Biochemist: A helical phenylalanine stands out at this site on the Arabidopsis thaliana abscisic acid receptor PYL4, its greasy ring lying beside two acidic residues.

The target is: MLAVHRPSSAVSDGDSVQIPMMIASFQKRFPSLSRDSTAARFHTHEVGPNQCCSAVIQEISAPISTVWSVVRRFDNPQAYKHFLKSCSVIGGDGDNVGSLRQVHVVSGLPAASSTERLDILDDERHVISFSVVGGDHRLSNYRSVTTLHPSPISGTVVVESYVVDVPPGNTKEETCDFVDVIVRCNLQSLAKIAENTAAESKKKMSL

The starting 88-residue minibinder is: GEDEEEAIALFANVFLEQLSAENGGTLTDGMVDKAVDAFMKLAKSAAKFFQVPVTEEELKELRKKAKKIHKKELKKIKAARAARGESN

Co-folded model of the target and the binder:
Amino acid sequence: MLAVHRPSSAVSDGDSVQIPMMIASFQKRFPSLSRDSTAARFHTHEVGPNQCCSAVIQEISAPISTVWSVVRRFDNPQAYKHFLKSCSVIGGDGDNVGSLRQVHVVSGLPAASSTERLDILDDERHVISFSVVGGDHRLSNYRSVTTLHPSPISGTVVVESYVVDVPPGNTKEETCDFVDVIVRCNLQSLAKIAENTAAESKKKMSL
Amino acid sequence: GEDEEEAIALFANVFLEQLSAENGGTLTDGMVDKAVDAFMKLAKSAAKFFQVPVTEEELKELRKKAKKIHKKELKKIKAARAARGESN
């Protein structure tokens, strides 16, 4: 079950959006999340008056290590982000904070490329964060945080939050509505990939 | 063109699998219209964000194309599940 909740306050004019409040609204359905948890702290963003932020949550029926093995690859986001056609590490080694990647978007979309910097890669806490620092697109100053949490029912709960500038001529609602759909699509693809990998691993172990 | 149809197919797969998960893992022919509704919501949202004016006629034609592609994707998903020994 995919359950996405965006409080109406996430797109309010002139006010900062507080992702911890959005995380708290999810914790009734995902008990591994709490308002005071490390997850809430990683998903706290400073949001300017001309920015919007939101969060998407995804259950994945696969072990956390399986999901992490895919999402942690800063050098290979196209493994689950199907709107990306390619990725090149253009600075650093792709595995350390400060690494830069250049991704290219599939043709047919009004965006061509993005240059992004790895801000956090924490294998122990399962946290990855990156910032957009350039490129040909409308998502200026985009930054995101993705965290993975164990779930006794499904295996893994993924939380991805972001903040982004609202472009001139757009509203906060238009901006975050669009970005939320893209993030949701990426996380659904991640779920399919991880669940297929987990199913193949079980099959091989039982032979 | 072909890139547009590939993007639609990618979204169709996502929306159909999401509906299946919400329906206890079951995937039915009746889900095509709901998946197309989700796709059209995305398309309208994208048009607003990128400030691309669209006419009602263009939306009507896009919906027809999306429905055709979603039906194809439903068949592919069902075939893949059958090949793995899963129920639809």

How do they meet?

Structural biologist: Every structure and binding outcome here is computed, with nothing measured. That phenylalanine, target F178, meets A46, F49 and F50 on binder helix 2, while helix 1 lies against target H82, F83 and C185. Each mutant is compared with the baseline, the best design so far.

Biochemist: Is S45L with Q51D tolerated without loss of affinity?

Structural biologist: Yes, predicted affinity is about unchanged, so the baseline stays. L45 rests on target D177, which serine only grazes, while D51 loses glutamine's hydrogen bond to the target G169 backbone. The effects may cancel, or both may be small.

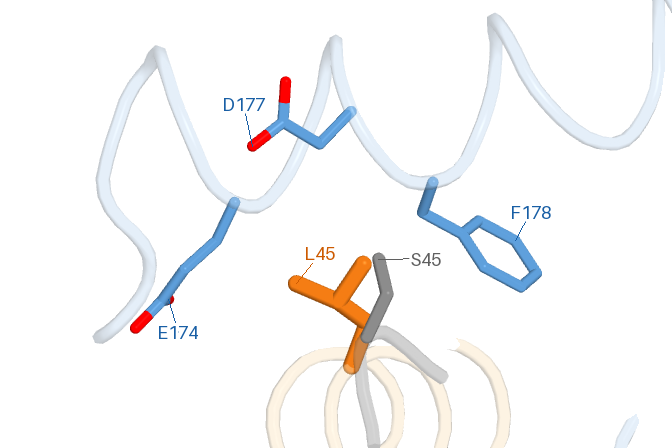
S45L near target E174, D177 and F178, with the old side chain gray, the new one orange and target residues blue. Each close-up shows one of several predicted models, with close polar atoms joined by dashes; only those that persist from model to model count as bonds in the text.

Biochemist: Is the F49I, F50M mutant predicted to improve on the baseline?

Structural biologist: Yes, greatly, and both replacements carry forward. The binder shifts: I49 keeps target F178 but trades a backbone hydrogen bond to N170 for one to R138. M50 leaves target F178, keeps P110 and R138, and adds H137 and L139. Helix 1 gains contacts too. Two adjacent rings may be too bulky for good seating, though neither replacement can be credited alone.

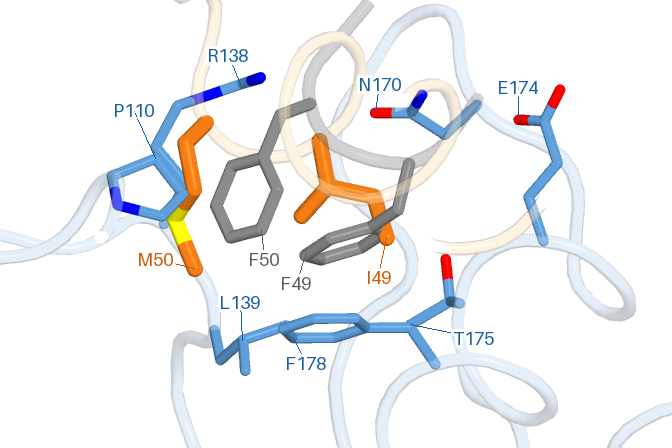
F49I and F50M among target P110, R138, L139, N170 and F178.

Biochemist: Give me a call on V14K with A38G: keep, cut or indifferent?

Structural biologist: Cut; modelled binding worsens sharply. V14 lies against target R184 and C185, whereas lysine leaves R184 and hydrogen bonds to S189. Its positive charge may be unwelcome near that arginine. Binder position 38 has no stable contact either way, but glycine could weaken helix 2.

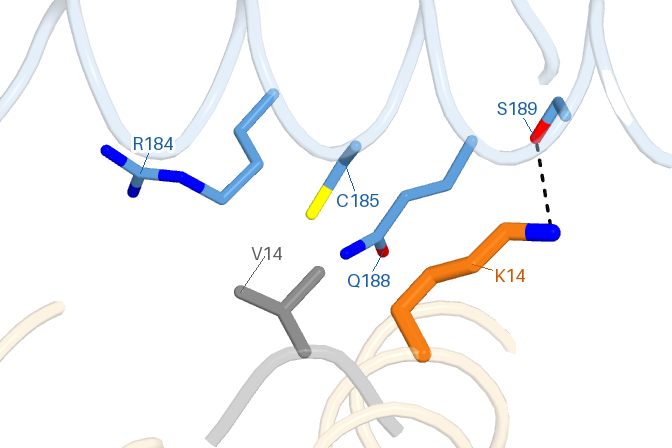
V14K beside target R184, C185, Q188 and S189.

Biochemist: With D3E and Q51G, is binding tightened or loosened?

Structural biologist: Seemingly neither in the prediction, so neither is kept. E3 preserves aspartate's hydrogen bonds to target S107 and its contact with V106. G51 gives up most of glutamine's contact with target R138, which suggests that contact matters little.

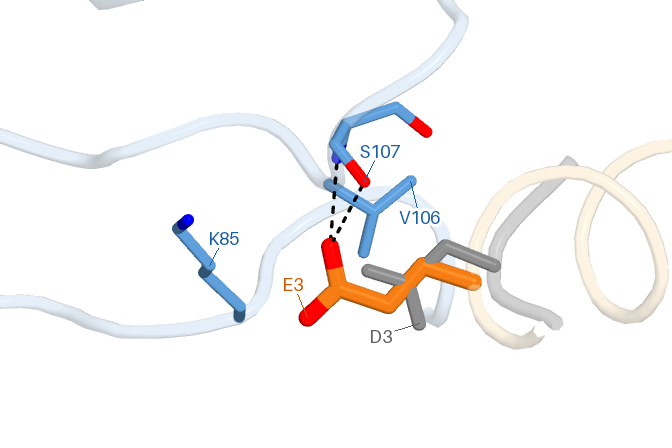
D3E near target K85, V106 and S107.

Biochemist: Rate D3E with M50A as positive, negative or null for affinity.

Structural biologist: Most likely positive, by a slight predicted margin, and both join the baseline. E3 again holds target V106 and S107. Alanine keeps only target P110, shedding methionine's contacts with H137, R138 and L139. Lost contacts don't explain a gain, but bulk seems unnecessary at binder position 50.

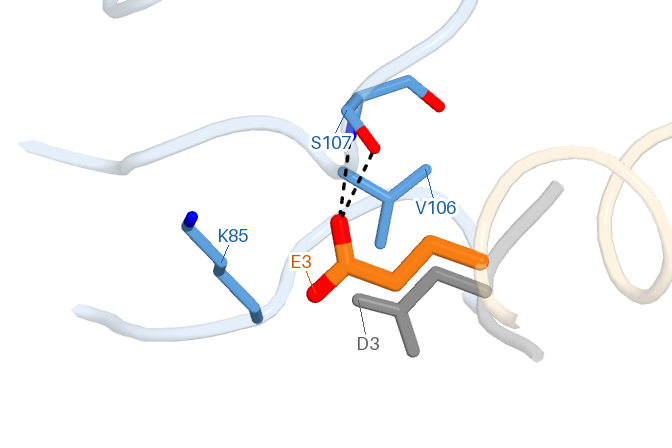
D3E alongside target K85, V106 and S107.

Biochemist: Does the binder tolerate L10K with Q51L?

Structural biologist: No, predicted affinity falls. K10 still meets target H82 and F83, and L51 still meets target R138, so their partners are unchanged. A charged side chain may suit that aromatic patch less well than leucine, although the two replacements aren't separated.

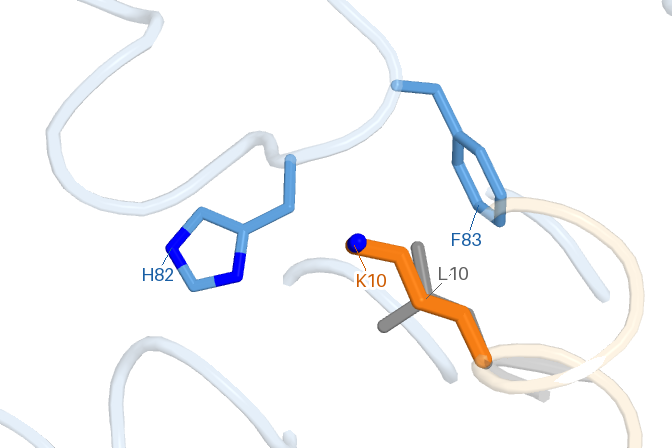
L10K against target H82 and F83.

Biochemist: Is E17N with K48L expected to be an improvement?

Structural biologist: No, a large step backward is expected. K48 forms a salt bridge with target E174, which leucine cannot make. Binder position 17 moves from brushing target Q188 to touching M1, and binder E3 loses its hydrogen bonds to target S107. The missing charge pair plausibly contributes.

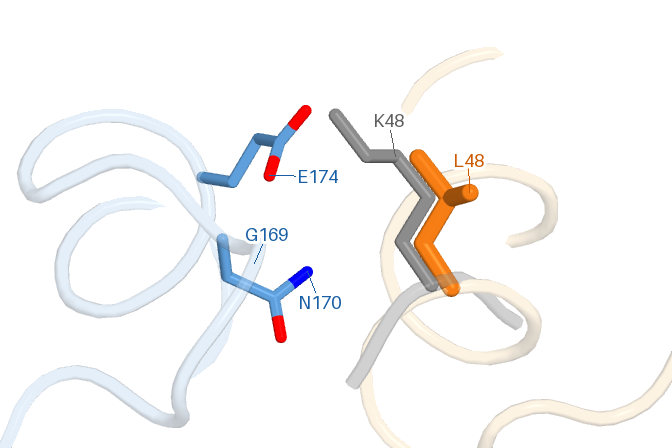
K48L near target G169, N170 and E174.

Biochemist: What's the call on Q18I with K48T: keep, cut or indifferent?

Structural biologist: Cut; computed binding worsens. I18 exchanges glutamine's hydrogen bond to target R184 for packing against C185 and Q188. T48 still touches target E174 and makes a backbone hydrogen bond to N170, but the salt bridge is gone. The binder also shifts, and its E3 lets go of target S107. The new contacts apparently don't repay the lost polar ones.

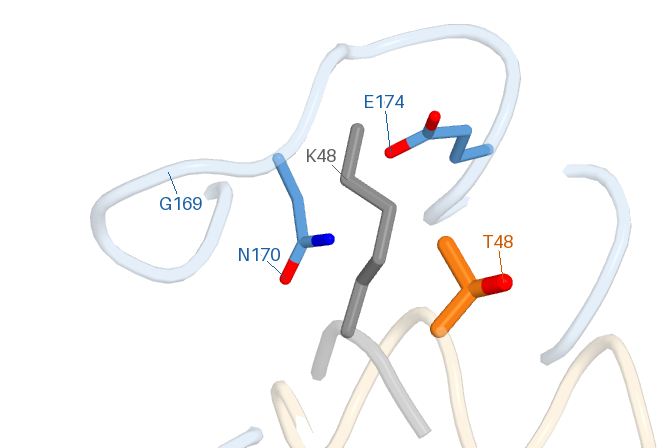
K48T near target G169, N170 and E174.

Biochemist: Does V14S tighten or loosen binding?

Structural biologist: Neither, by the look of the prediction, so valine stays. Serine keeps target C185, loses R184 and hydrogen bonds to Q188. A small polar residue seems to fit here, its new bond perhaps offsetting the lost packing.

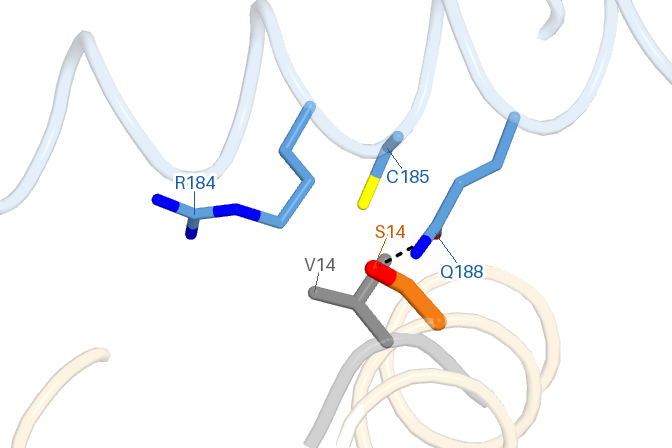
V14S beside target R184, C185 and Q188.

Biochemist: Is K48L with A50L positive, negative or null?

Structural biologist: Strongly negative for predicted affinity. L48 makes a backbone hydrogen bond to target R138 but forfeits the E174 salt bridge. L50 reaches target H137 as well as P110, while binder A46 loses its own contact with P110. Crowding is possible, but the long methionine is accommodated at position 50, so I suspect the lost lysine more.

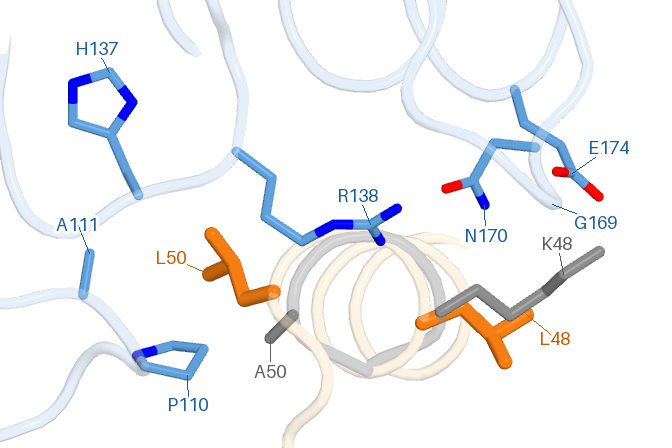
A50L and K48L among target P110, H137, R138 and E174.

Biochemist: Can E3N and L10N go in without loss of affinity?

Structural biologist: No, the predicted loss is large. N3 keeps target V106 but drops both hydrogen bonds to S107. N10 remains against target H82 and F83 and even hydrogen bonds to the histidine. Like lysine, it puts a polar group where leucine offers the rings a nonpolar surface. Either replacement could be responsible.

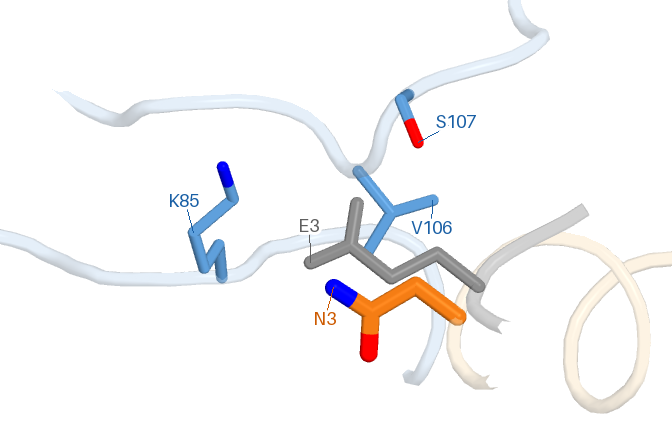
E3N near target K85, V106 and S107.

Biochemist: Is A46I with I49E predicted to beat the baseline?

Structural biologist: No, it is far worse, and no reliable bound arrangement emerges from which to read new contacts. In the baseline, A46 sits against target P110 and F178, and I49 against target L139 and F178. Extra bulk at the former or a buried charge at the latter could disrupt this hydrophobic cluster.

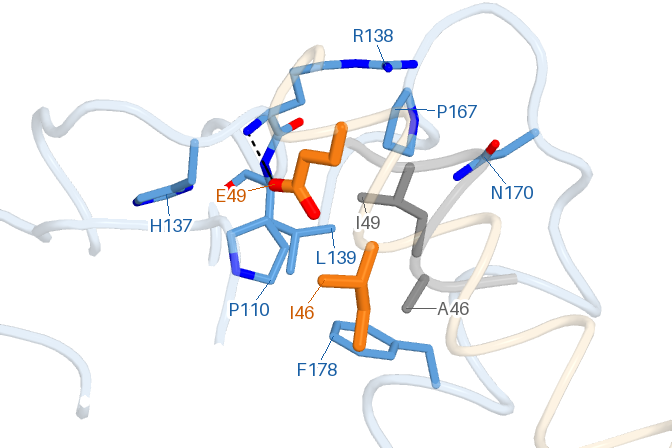
I49E and A46I with target P110, R138, L139 and F178.

Biochemist: Give me a call on L42I: keep, cut or indifferent?

Structural biologist: Keep; predicted binding improves, making this the baseline. Isoleucine retains leucine's contacts with target F178 and V181 and adds D177. The two side chains are the same size, so branching closer to the backbone probably fits this face of the target helix better.

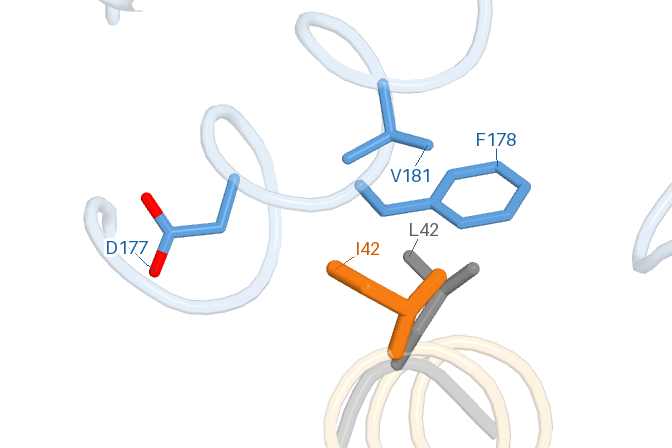
L42I against target D177, F178 and V181.

Biochemist: With F15Y and I49T, is binding tighter or looser?

Structural biologist: Much looser, as modelled. F15 rests on target V181, which tyrosine hardly reaches. T49 keeps the backbone hydrogen bond to target R138 but leaves L139 and F178 for P167 and a hydrogen bond to N170. Both replacements bring a hydroxyl to a nonpolar contact, which may be the cost.

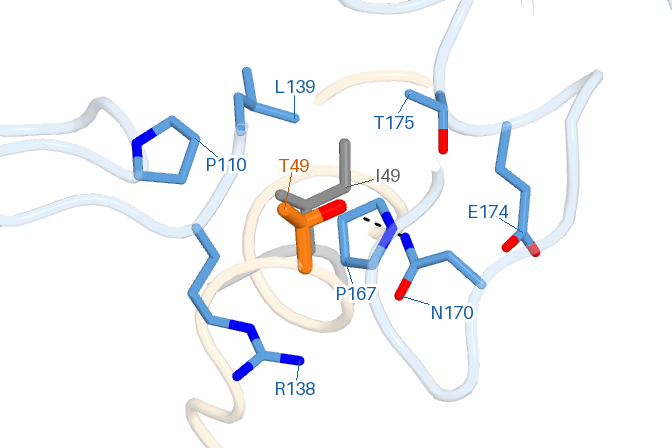
I49T among target R138, L139, P167 and N170.

Biochemist: Rate Q18M as positive, negative or null.

Structural biologist: Most likely null for predicted affinity, so glutamine stays. Methionine swaps the hydrogen bond to target R184 for packing on that arginine and on target L2 and A3. It looks like an even exchange, so the bond seems replaceable.

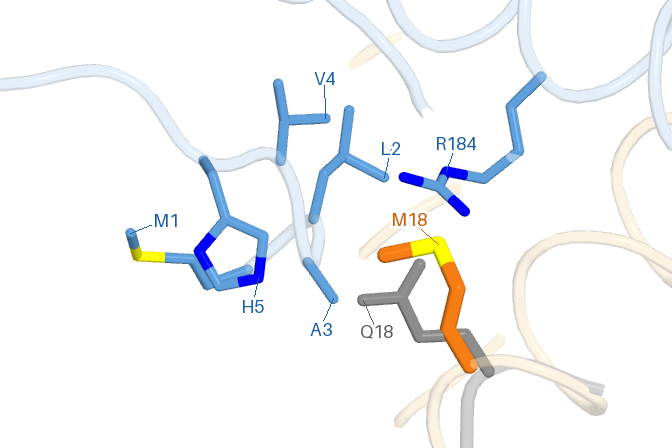
Q18M near target L2, A3 and R184.

Biochemist: Is V14W tolerated?

Structural biologist: No, computed affinity drops steeply. Tryptophan keeps target R184 and C185 and adds L2 and V181, but binder F11 loses target C185 and binder E3 loses a hydrogen bond to target S107. With serine tolerated here, the likely problem is size: the big ring gains contacts while disturbing others.

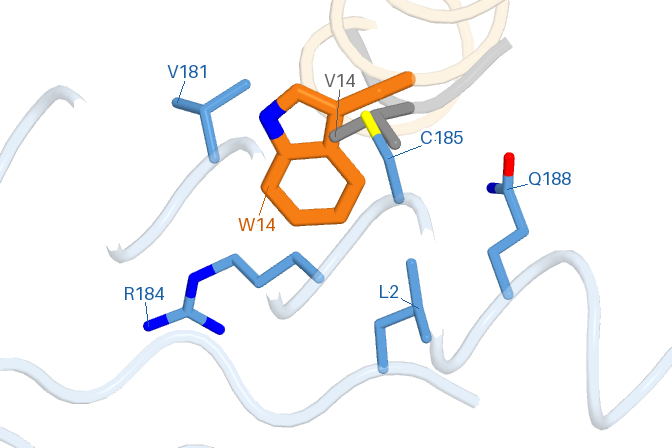
V14W among target L2, V181, R184 and C185.

Biochemist: Is the K41Y mutant an improvement?

Structural biologist: No, it is predicted to be roughly equal and isn't kept. Lysine only skims target D177, while tyrosine packs against it, hydrogen bonds to it and touches target A3. Binder N13, however, loses its hydrogen bond to target K192, possibly cancelling the gain.

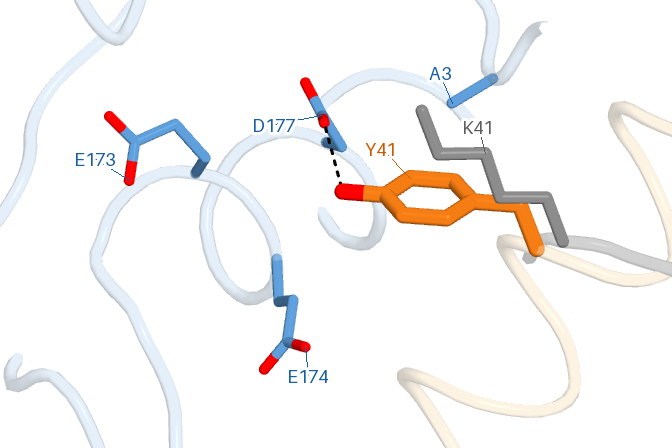
K41Y near target A3, E173, E174 and D177.

Biochemist: Keep, cut or indifferent on F15W?

Structural biologist: Cut; expected binding worsens. Tryptophan holds target V181, as phenylalanine does, and also reaches R184. These contacts don't account for the decline, though the larger ring may fit less comfortably.

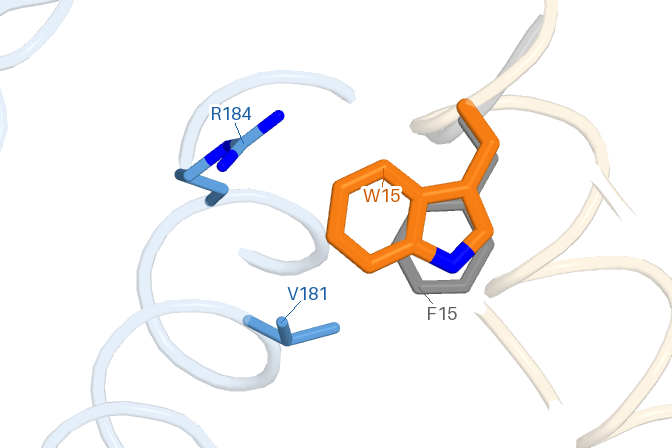
F15W beside target V181 and R184.

Biochemist: With S45I, is binding tightened or loosened?

Structural biologist: Slightly tightened, by the look of the prediction, and it carries forward. Isoleucine settles against target E174, which serine scarcely meets, and binder K41 gains a salt bridge with target D177. Leucine here, paired with Q51D on an earlier baseline, brings no gain, so shape or context may matter more than hydrophobicity alone.

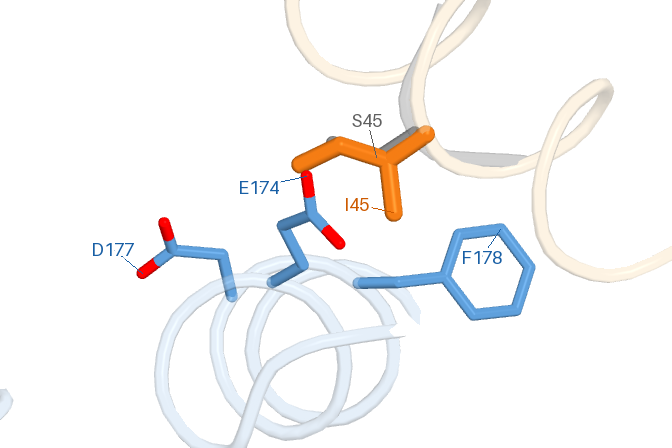
S45I near target E174, D177 and F178.

Biochemist: Which design is best overall?

Structural biologist: The one carrying D3E, L42I, S45I, F49I and F50A, with that alanine arriving by way of methionine. It is predicted to bind far better than the start, with a confidently modelled interface.

Its sequence is: GEEEEEAIALFANVFLEQLSAENGGTLTDGMVDKAVDAFMKIAKIAAKIAQVPVTEEELKELRKKAKKIHKKELKKIKAARAARGESN

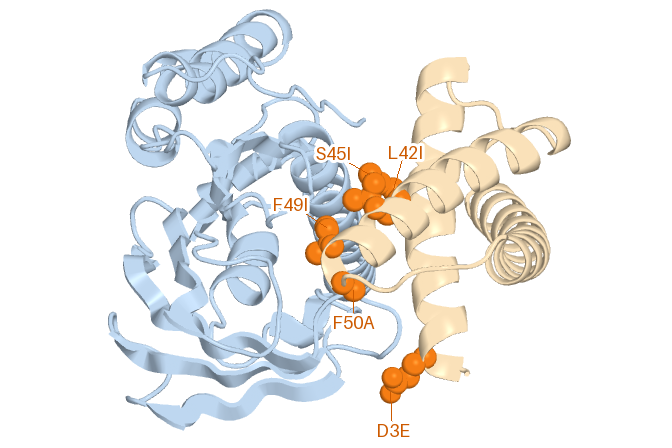
The whole final complex, with the target pale blue, the binder pale orange and side chains that differ from the start as orange spheres.

Biochemist: So what does this target want from a binder?

Structural biologist: The predictions favor compact nonpolar side chains on helix 2 around target F178, P110 and L139: isoleucine at 42 and 49, and alanine at 46 and 50. Isoleucine at 45 adds a little against target E174. On helix 1 they favor L10 against target H82 and F83, a small residue at 14 against target C185, and F15 on target V181. Binder F11, never varied, spans target F83, L109, V181, I182 and C185.

Around that core, they favor an acidic residue at binder position 3 to hydrogen bond with target S107, and lysine at 48 to pair with target E174. Binder positions 18, 41 and 51 allow some latitude.

They disfavor tryptophan at binder positions 14 and 15. On evidence from paired replacements only, they also disfavor adjacent phenylalanines at 49 and 50, polar or charged residues at 10 or 49, lysine at 14, and removing K48. Extra contacts alone don't ensure better predicted binding; fit seems to matter more.